Interviewer: The target is a nucleotidyltransferase: MDEIGKIVSGFDYVSAAYVFGSYVHNDDFNDIDAALVISKELNPYTSFKFEMVVARELERRIKPRFEFDVKILNHSPIEFQYEVLKDGEAVFLRDRDHLCKLSLC

The starting antibody Fv, with heavy (HC) and light (LC) chains each numbered sequentially: VH: EVQLVESGGGLVQPGGSLRLSCAASGFTISDYALSWVRQAPGKGLEWVASINNKYRIIDYADSVKGRFTISADTSKNTAYLQMNSLRAEDTAVYYCARHKGGRLSLALWGQGTLVTVSS VL: DIQMTQSPSSLSASVGDRVTITCRASQDIDDRLAWYQQKPGKAPKLLIYSADILRSGVPSRFSGSGSGTDFTLTISSLQPEDFATYYCQQGEYAPLTFGQGTKVEIK

The predicted pose of the binder on its target:
């Protein structure tokens, strides 16, 4: 948990990060789901690339090895945003006002 | 229960058309990438096409470009493979598979549907 | 396109044997390799992803190793239910590519 936050803090556009656990949103219950709130608008392709870059950095540095399923929360469906904020654990908060970047704000 | 169910396979003549369906249950297809993977009788696995609904990314294998079209209907939670100008070498079991997260590995597979292209 | 070469194409083994299957990528794919098991008449089943991470529910006798271009699937003590065809698949670059498969048969 603490190591995840330290790694994610190295990405300047990440305003917050959450870890959440549900095998319904995960292809393997040992995988770690992470949600990012970002401060910059990205198009769909660059969003995909950013999610993969963050996931690879987490997988490279975190021991024991886990696969990370990283999703940008900003334009995700409202139900998903609510679930993550309700049941997830914040592992990094750069700014408490990050919620105003989400559809729930 | 999370599953994928393919349908629409059958016998078709060369040059014909067929539309395969991949119905998803237990998850929303708009959140995942899906692929069609085929296996000719007694042969290995060959990727055919992928769709990532969330990021609007579509890719095809060179062997099917211009003949096959992958699509999705999120209101029916179903993906499709429209196959035109079919050839004998397209004969295979066609699997629908869900990608693991945003990765290229395939965590969830359907049971497959047989397409036979023969005179 | 990245070619995936498995070795051997087939092997015969007895229950309890240690079995090793190799997979070589034509260029560096980091650790983005998956292993699948397929039994006759069934869809493939994902065993291992990211080269060495065992999927939940897969027996601990299965293990994966390697990075870059050379990868190995090991079954430490072969069981009757492990007679199947095994495929590797690279997951770094489009298009998705699979190895040609390794058939593991009873001796």
């Amino acid at each position: 948990m603490d190591e995840i936050g330290k790694i994610v803090s190295g990405f300047d556009y990440v305003s917050a990060a959450y870890v959440f656990g549900s095998y319904v949103h995960n292809d393997d219950f040992n995988d770690i789901d992470a949600a990012l709130v970002i401060s910059k608008e990205l198009n769909p392709y660059t969003s995909f690339k950013f999610e993969m870059v963050v996931a690879r950095e987490l997988e490279r540095r975190i021991k024991p090895r886990f696969e990370f399923d990283v999703k940008i929360l900003n334009h995700s469906p409202i139900e998903f945003q609510y679930e993550v904020l309700k049941d997830g654990e914040a592992v990094f908060l750069r700014d408490r006002d990050h919620l105003c970047k989400l559809s729930l704000c | 229960e999370v599953q994928l169910v393919e349908s629409g396979g059958g016998l078709v003549q060369p040059g014909g058309s067929l539309r395969l369906s991949c119905a998803a249950s237990g998850f929303t297809i708009s959140d995942y990438a899906l692929s069609w993977v085929r296996q000719a009788p007694g042969k290995g696995l060959e990727w055919v096409a992928s769709i990532n609904n969330k990021y609007r990314i579509i890719d095809y294998a060179d062997s099917v470009k211009g003949r096959f079209t992958i699509s999705a209907d999120t209101s029916k939670n179903t993906a499709y493979l429209q196959m035109n100008s079919l050839r004998a070498e397209d004969t295979a079991v066609y699997y629908c598979a869900r990608h693991k997260g945003g990765r290229l590995s395939l965590a969830l597979w359907g049971q497959g549907t047989l397409v036979t292209v023969s005179s | 396109d990245i070619q995936m070469t498995q070795s051997p194409s087939s092997l015969s083994a007895s229950v309890g044997d240690r079995v090793t299957i190799t997979c070589r990528a034509s260029q560096d794919i980091d650790d983005r390799l998956a292993w699948y098991q397929q039994k006759p008449g069934k869809a493939p089943k994902l065993l291992i992803y990211s080269a060495d991470i065992l999927r939940s529910g897969v027996p601990s006798r299965f293990s994966g190793s390697g990075s870059g271009t050379d990868f190995t699937l090991t079954i430490s003590s072969l069981q009757p239910e492990d007679f199947a065809t095994y495929y590797c698949q690279q997951g770094e670059y489009a298009p998705l590519t699979f190895g040609q498969g390794t058939k593991v048969e009873i001796k």

All structures and binding effects here are computed, not measured, and may be mistaken.

The first mutant is HC p.Tyr55Val + HC p.Arg98His. In CDR-H2, Tyr55 lies against target Pro44, Ser47, Phe48 and Glu51, hydrogen-bonding to the last. In CDR-H3, Arg98 pairs with target Asp27. Is it predicted to bind more strongly?

Designer: No, more weakly, and it cannot be placed reliably. Losing the aromatic ring, the salt bridge or both could be responsible. The starting design remains the reference.

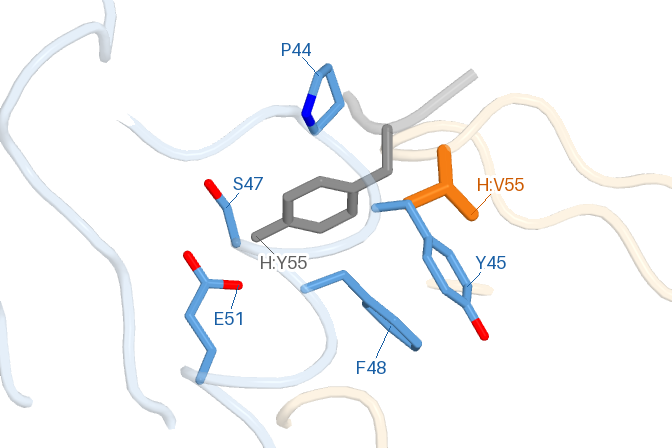
HC p.Tyr55Val near target Pro44, Phe48 and Glu51, with the old side chain gray, the new one orange and target residues blue. Only one of the repeated predictions is pictured each time, with dashes for its possible hydrogen bonds; the text follows the consensus of the predictions, so the two can differ.

Interviewer: HC Lys100 forms salt bridges with target Asp31 and Glu67. In CDR-L1, Asp30 grazes target Arg56 and Asp31 pairs with target Arg65. What does HC p.Lys100Glu + LC p.Asp30Ala + LC p.Asp31Tyr do to the interaction?

Designer: It loosens it greatly in the prediction, leaving no trustworthy pose. Glutamate would face two acidic target residues, so repulsion is a plausible contributor.

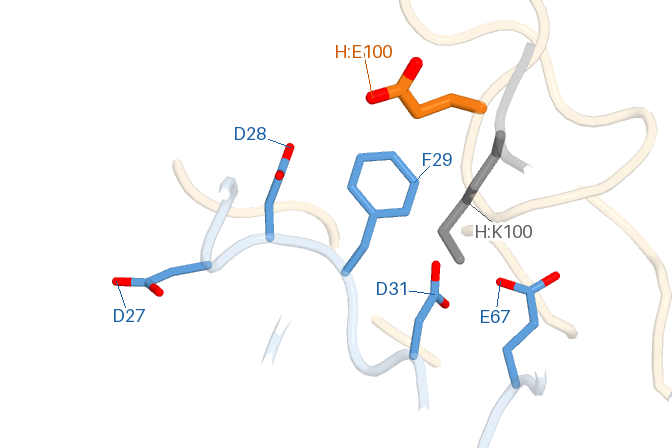
HC p.Lys100Glu near target Asp27, Asp31 and Glu67.

Interviewer: Rate LC p.Asp31Gly + LC p.Ile53Leu: helps, hurts or neutral? Asp31 has that salt bridge, and Ile53, in CDR-L2, rests on target Phe66 and Glu67.

Designer: It is predicted to help greatly and becomes the reference. Gly31 has no stable contact, but Leu53 also reaches target Arg65, and HC Ile57 settles against target Tyr45 and Phe48. HC Lys100 trades packing on target Asp27 for Phe29. Better nonpolar packing may outweigh the lost bridge, though neither mutation can be credited alone.

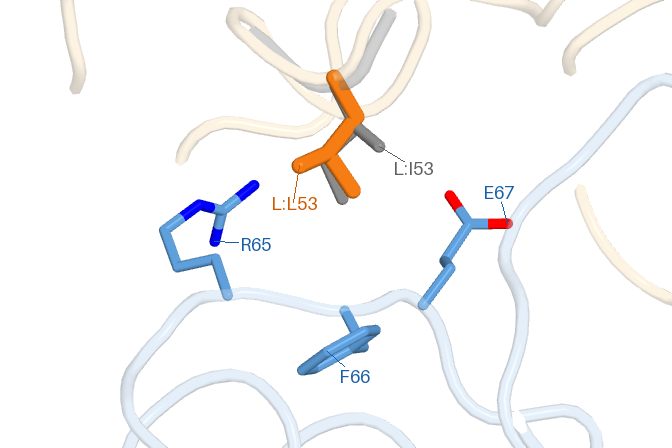
LC p.Ile53Leu beside target Arg65, Phe66 and Glu67.

Interviewer: HC Tyr55 and Ile57 now share target Phe48, while LC framework residue Tyr49 contacts target Phe29 and Glu67. What affinity change is expected for HC p.Tyr55Phe + HC p.Ile57Tyr + LC p.Tyr49Glu?

Designer: A large predicted decrease, with the pose uncertain. Phe55 lacks the hydroxyl for target Glu51, Tyr57 may crowd its site, and Glu49 brings negative charge toward target Glu67.

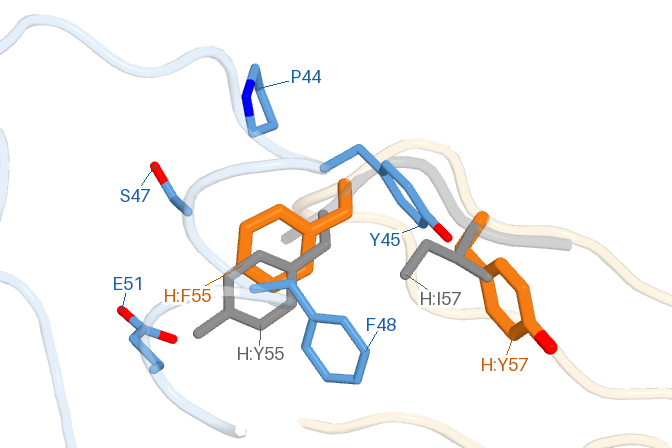
HC p.Tyr55Phe + HC p.Ile57Tyr, overlaid on the reference pose, near target Tyr45, Phe48 and Glu51.

Interviewer: HC Gly102 brushes target Phe48 and Met52, and Ala94 in CDR-L3 has no stable contact. Is HC p.Gly102Phe + LC p.Ala94Val predicted to bind more strongly?

Designer: No, it appears comparable, so the reference stays. Phe102 only skims target Phe48 and Val94 stays uninvolved, so the extra bulk seems to bury little.

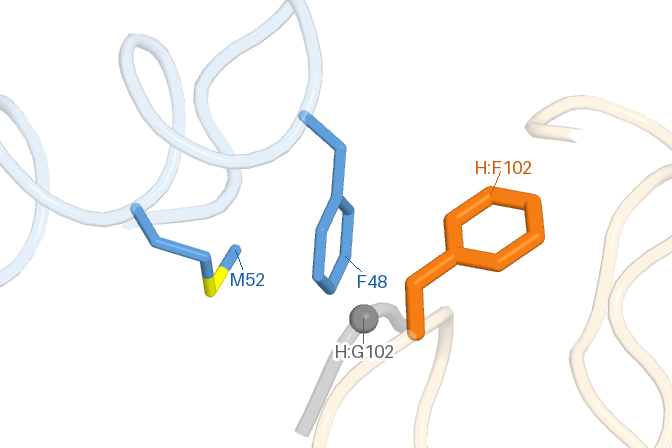
HC p.Gly102Phe near target Phe48 and Met52.

Interviewer: Say what HC p.Arg56Gly + LC p.Ser56Arg + LC p.Glu92Asp does. HC Arg56 has no lasting contact, LC Ser56 hydrogen-bonds to the backbone of target Asp28, and LC Glu92 pairs with target Arg56.

Designer: Nothing notable in the prediction, and it is not kept. LC Arg56 retains a backbone bond to target Asp28 and adds one to Asp27. LC Asp92 loses the bridge, while LC Tyr93 meets target Phe48. Gains and losses may cancel.

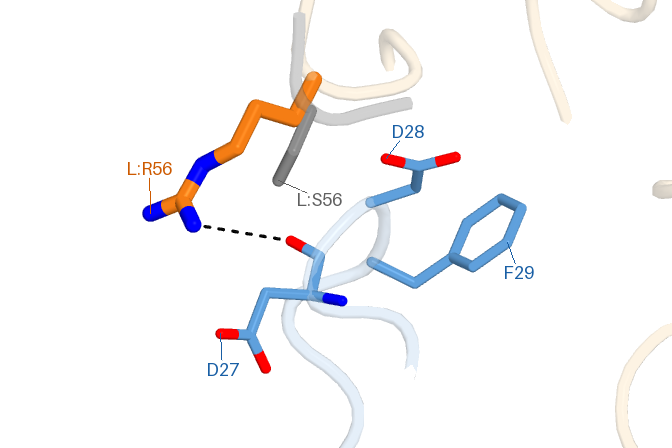
LC p.Ser56Arg beside target Asp27, Asp28 and Phe29.

Interviewer: How do you rate HC p.Tyr55Arg + HC p.Lys100Tyr + HC p.Ala107Gly? Tyr55 sits on the target's Phe48 helix, Lys100 holds its two salt bridges, and Ala107 touches target Phe29.

Designer: It is predicted to hurt badly, and no dependable pose emerges. Tyrosine cannot replace lysine's charge, and packing may suffer at the other two positions.

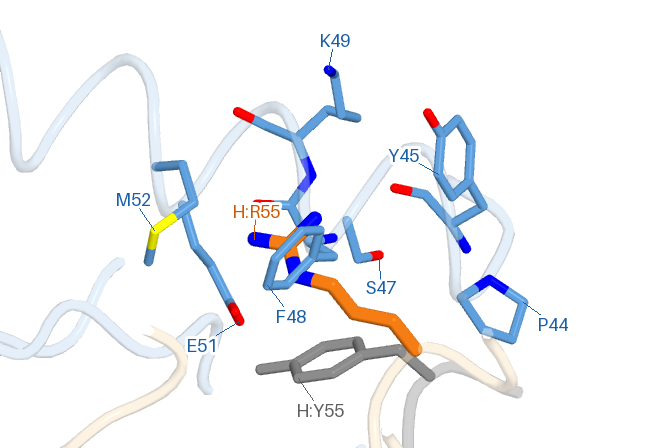
HC p.Tyr55Arg, overlaid on the reference pose, near target Pro44, Phe48 and Glu51.

Interviewer: LC Arg32 pairs with target Glu59 but lies near the like charges of target Arg56 and Arg65. LC Tyr49 contacts target Phe29 and Glu67. What is expected of LC p.Arg32Phe + LC p.Tyr49Phe?

Designer: A large drop in predicted affinity. The binder shifts, putting Phe32 on target Met52 and Arg56, and Phe49 on target Glu59 and Glu67. HC Ile57 loses its aromatic partners. The original polar groups may help keep the binder in register.

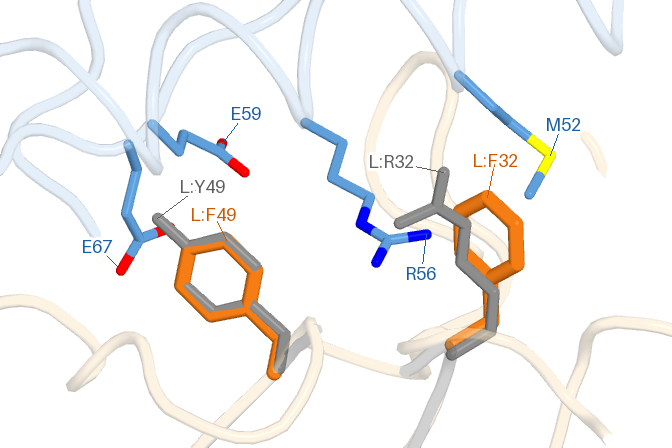
LC p.Tyr49Phe + LC p.Arg32Phe near target Met52, Arg56, Glu59 and Glu67, with the old binder overlaid on the new pose.

Interviewer: Is HC p.Arg56Glu + LC p.Gly91Ser + LC p.Tyr93Glu predicted to bind more strongly? None of the old residues contacts the target consistently.

Designer: Yes, it appears stronger and becomes the reference. HC Glu56 rests on target Pro44, LC Ser91 grazes target Arg56, and LC Glu93 stays free. LC Arg32 loses its bridge to target Glu59. These small changes do not clearly explain the gain.

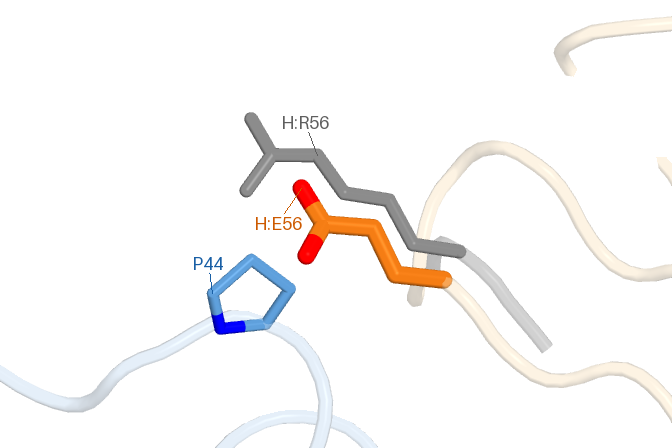
HC p.Arg56Glu beside target Pro44.

Interviewer: What does HC p.Thr28Ser + HC p.His99Pro + HC p.Gly102Leu do? Thr28, in CDR-H1, and His99 have no stable contacts, and Gly102 just brushes the target.

Designer: It loosens the modelled interaction greatly, although Leu102 now meets target Glu51. The contacts do not explain this. Proline might distort CDR-H3, which carries important salt bridges.

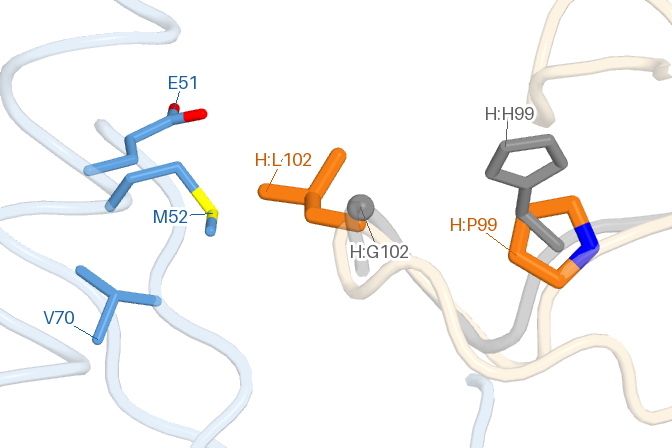
HC p.Gly102Leu + HC p.His99Pro near target Glu51, Met52 and Val70.

Interviewer: Rate LC p.Arg32Asn + LC p.Ser50Val. Arg32 leans on target Arg56, while Ser50, in CDR-L2, hydrogen-bonds to target Glu67 and, through backbone, to Arg65.

Designer: It hurts a great deal in the prediction. The pose moves, both new residues make only glancing contact, and HC Arg103 leaves target Met52. Valine has no hydroxyl for target Glu67, which may contribute.

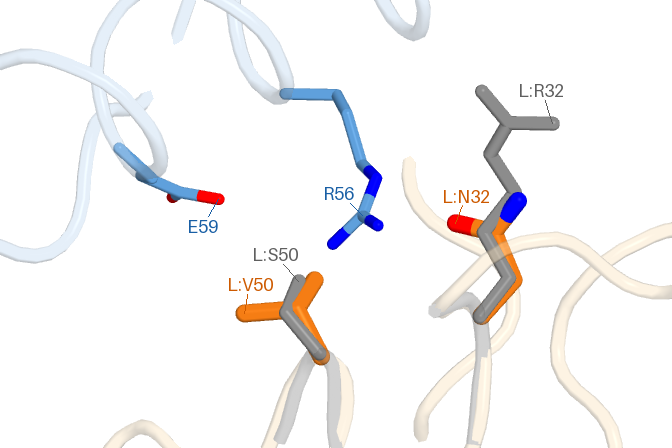
LC p.Ser50Val + LC p.Arg32Asn near target Arg56 and Glu59, with the old binder overlaid on the new pose.

Interviewer: What change is expected for HC p.Tyr55Asp + LC p.Ser50Arg + LC p.Leu53Ile? Tyr55 and Ser50 bond to target Glu51 and Glu67 respectively, and Leu53 covers target Arg65 and Phe66.

Designer: A large decrease in computed affinity. Asp55 keeps only target Phe48. Arg50 gains a bridge to target Glu59 but loses the Glu67 bond and approaches positive Arg65. Ile53 still packs, so I suspect the other two more.

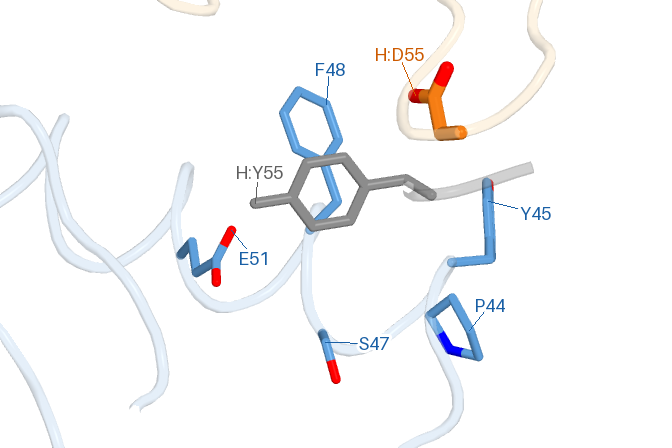
HC p.Tyr55Asp near target Pro44, Phe48 and Glu51.

Interviewer: HC Asn52 and Gly102 lightly touch target Phe48, which Tyr55 covers. Is HC p.Asn52Ser + HC p.Tyr55Gln + HC p.Gly102Arg predicted to bind more strongly?

Designer: No, it appears weaker. Arg102 meets target Phe48, pairs with Glu51 and bonds to the Val70 backbone. However, HC positions 52, 55, 56 and 57 all lose contact, and one arginine apparently cannot replace that CDR-H2 patch.

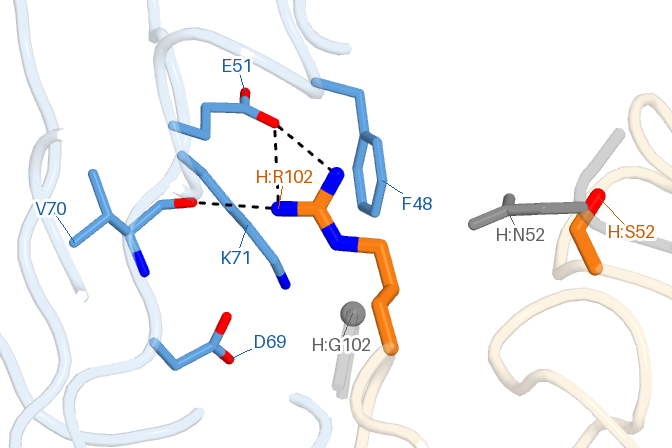
HC p.Gly102Arg + HC p.Asn52Ser near target Phe48, Glu51 and Val70.

Interviewer: Say what HC p.Tyr55Glu + LC p.Ser50Gly does. Each old residue hydrogen-bonds to a target glutamate, Glu51 and Glu67 respectively.

Designer: It is predicted to loosen binding greatly. Both bonds vanish, although Gly50 keeps the backbone bond to target Arg65. Glu55 still touches target Phe48 but probably repels Glu51.

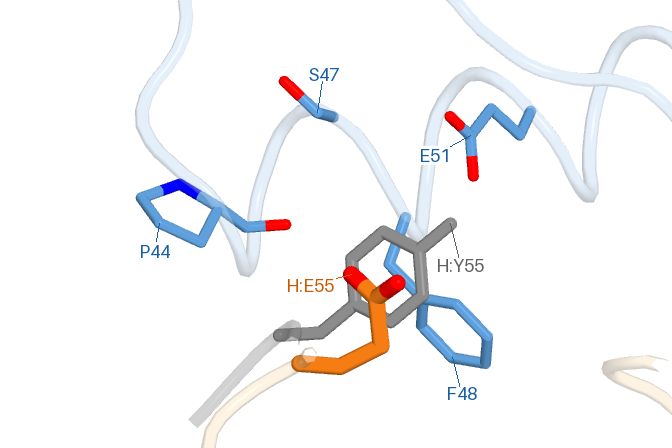
HC p.Tyr55Glu near target Phe48 and Glu51.

Interviewer: HC Arg103 contacts target Met52 and Glu67, pairs with Glu59 and bonds to the Phe68 backbone. LC Tyr49, besides packing, now bonds to target Asn30 and Asp31. How does HC p.Arg103Ile + LC p.Tyr49Met rate?

Designer: It is predicted to hurt severely, with no credible placement. Neither nonpolar replacement can make those polar interactions, which is the likely cost.

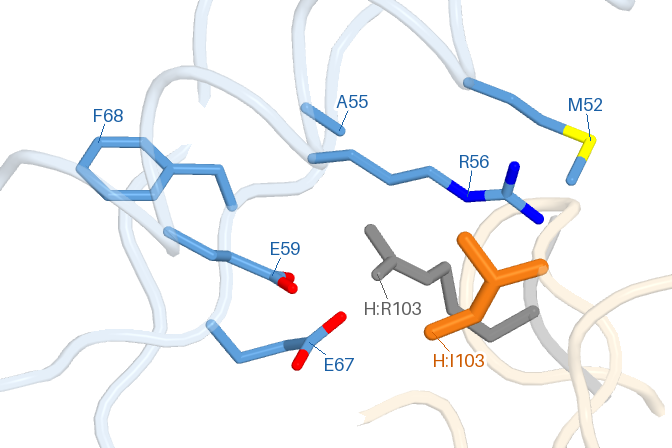
HC p.Arg103Ile near target Met52, Glu59, Glu67 and Phe68.

Interviewer: What is the expected change for HC p.Tyr32Arg + HC p.Lys100Leu + LC p.Tyr49Phe? Tyr32, in CDR-H1, has no stable contact, while Lys100 and Tyr49 both engage target Phe29, Asp31 and Glu67.

Designer: A large predicted decrease, and the pose is unresolved. Removing both the charge and the hydroxyl may leave the target's acidic groups without partners.

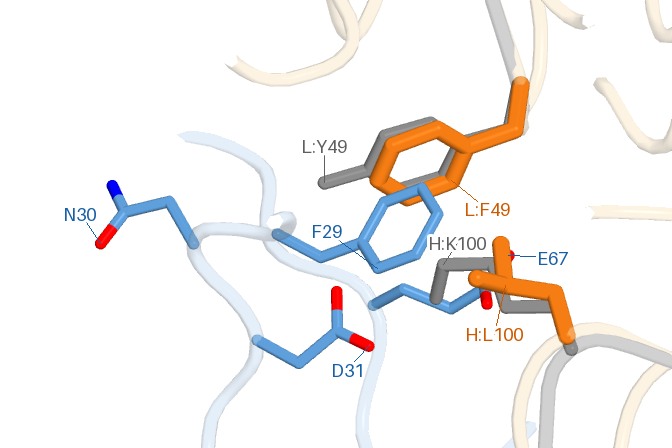
LC p.Tyr49Phe + HC p.Lys100Leu, overlaid on the reference pose, near target Phe29, Asp31 and Glu67.

Interviewer: HC Asn53 lacks stable contacts, HC Gly102 skims target Phe48 and Met52, and LC Glu92 holds target Arg56 by a salt bridge and a backbone bond. Is HC p.Asn53Leu + HC p.Gly102Phe + LC p.Glu92Asp predicted to bind more strongly?

Designer: Yes, and it becomes the reference. The mutated positions keep essentially the same contacts, but LC Ser91 adds a backbone bond to target Arg56. A snugger fit there is possible. Still, Phe102 and Asp92 each appeared in neutral mutants, so the cause is unclear.

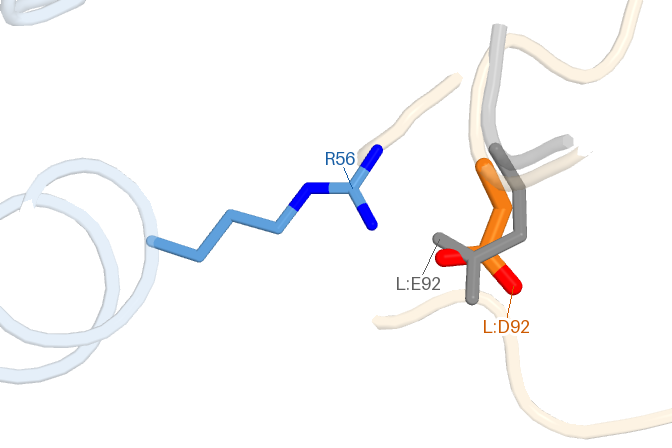
LC p.Glu92Asp beside target Arg56.

Interviewer: What does LC p.Asp30Glu + LC p.Ser50Arg + LC p.Asp92Tyr do? Asp30 grazes target Arg60, Ser50 bonds to target Arg65 and Glu67, and Asp92 pairs with target Arg56.

Designer: It loosens the predicted interaction. Glu30 has no contact, and Tyr92 keeps only the backbone bond. Arg50 again sits near positive target Arg65, while LC Leu53 loses its packing. Poorer charge matching and crowding are both plausible.

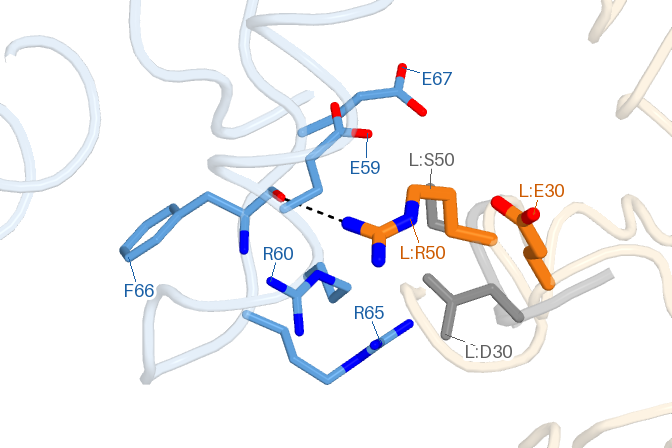
LC p.Ser50Arg + LC p.Asp30Glu near target Glu59, Arg60, Arg65 and Glu67.

Interviewer: Which design is best overall?

Designer: The one carrying HC p.Asn53Leu + HC p.Arg56Glu + HC p.Gly102Phe + LC p.Asp31Gly + LC p.Ile53Leu + LC p.Gly91Ser + LC p.Glu92Asp + LC p.Tyr93Glu. It has a confidently modelled interface and is predicted to bind far better than the start.

Its sequence: VH: EVQLVESGGGLVQPGGSLRLSCAASGFTISDYALSWVRQAPGKGLEWVASINLKYEIIDYADSVKGRFTISADTSKNTAYLQMNSLRAEDTAVYYCARHKGFRLSLALWGQGTLVTVSS VL: DIQMTQSPSSLSASVGDRVTITCRASQDIDGRLAWYQQKPGKAPKLLIYSADLLRSGVPSRFSGSGSGTDFTLTISSLQPEDFATYYCQQSDEAPLTFGQGTKVEIK

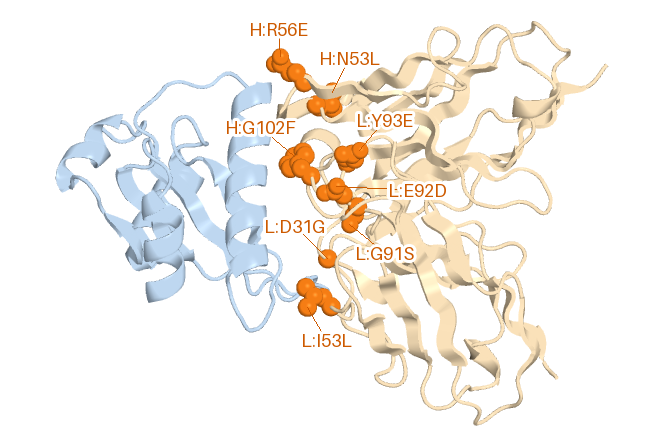
The final complex, with the target pale blue, the binder pale orange and side chains differing from the start as orange spheres.

Interviewer: What does this target want from a binder?

Designer: The predictions favor tyrosine at HC 55, whose ring covers target Pro44 and Phe48 while its hydroxyl reaches Glu51, with nonpolar HC Ile57 alongside. They favor positive HC Lys100 and Arg103 facing target Asp31, Glu59 and Glu67, supported by LC Tyr49 and the small hydroxyl side chain of LC Ser50. Leucine at LC 53 suits target Arg65 and Phe66, and acids at LC 52 and 92 pair with target Arg65 and Arg56.

They disfavor acids facing the target's acids, stripping those hydroxyls or positive charges, arginine at LC 50, and replacing LC Arg32. Since mutations always came in groups, each single-position preference remains an inference.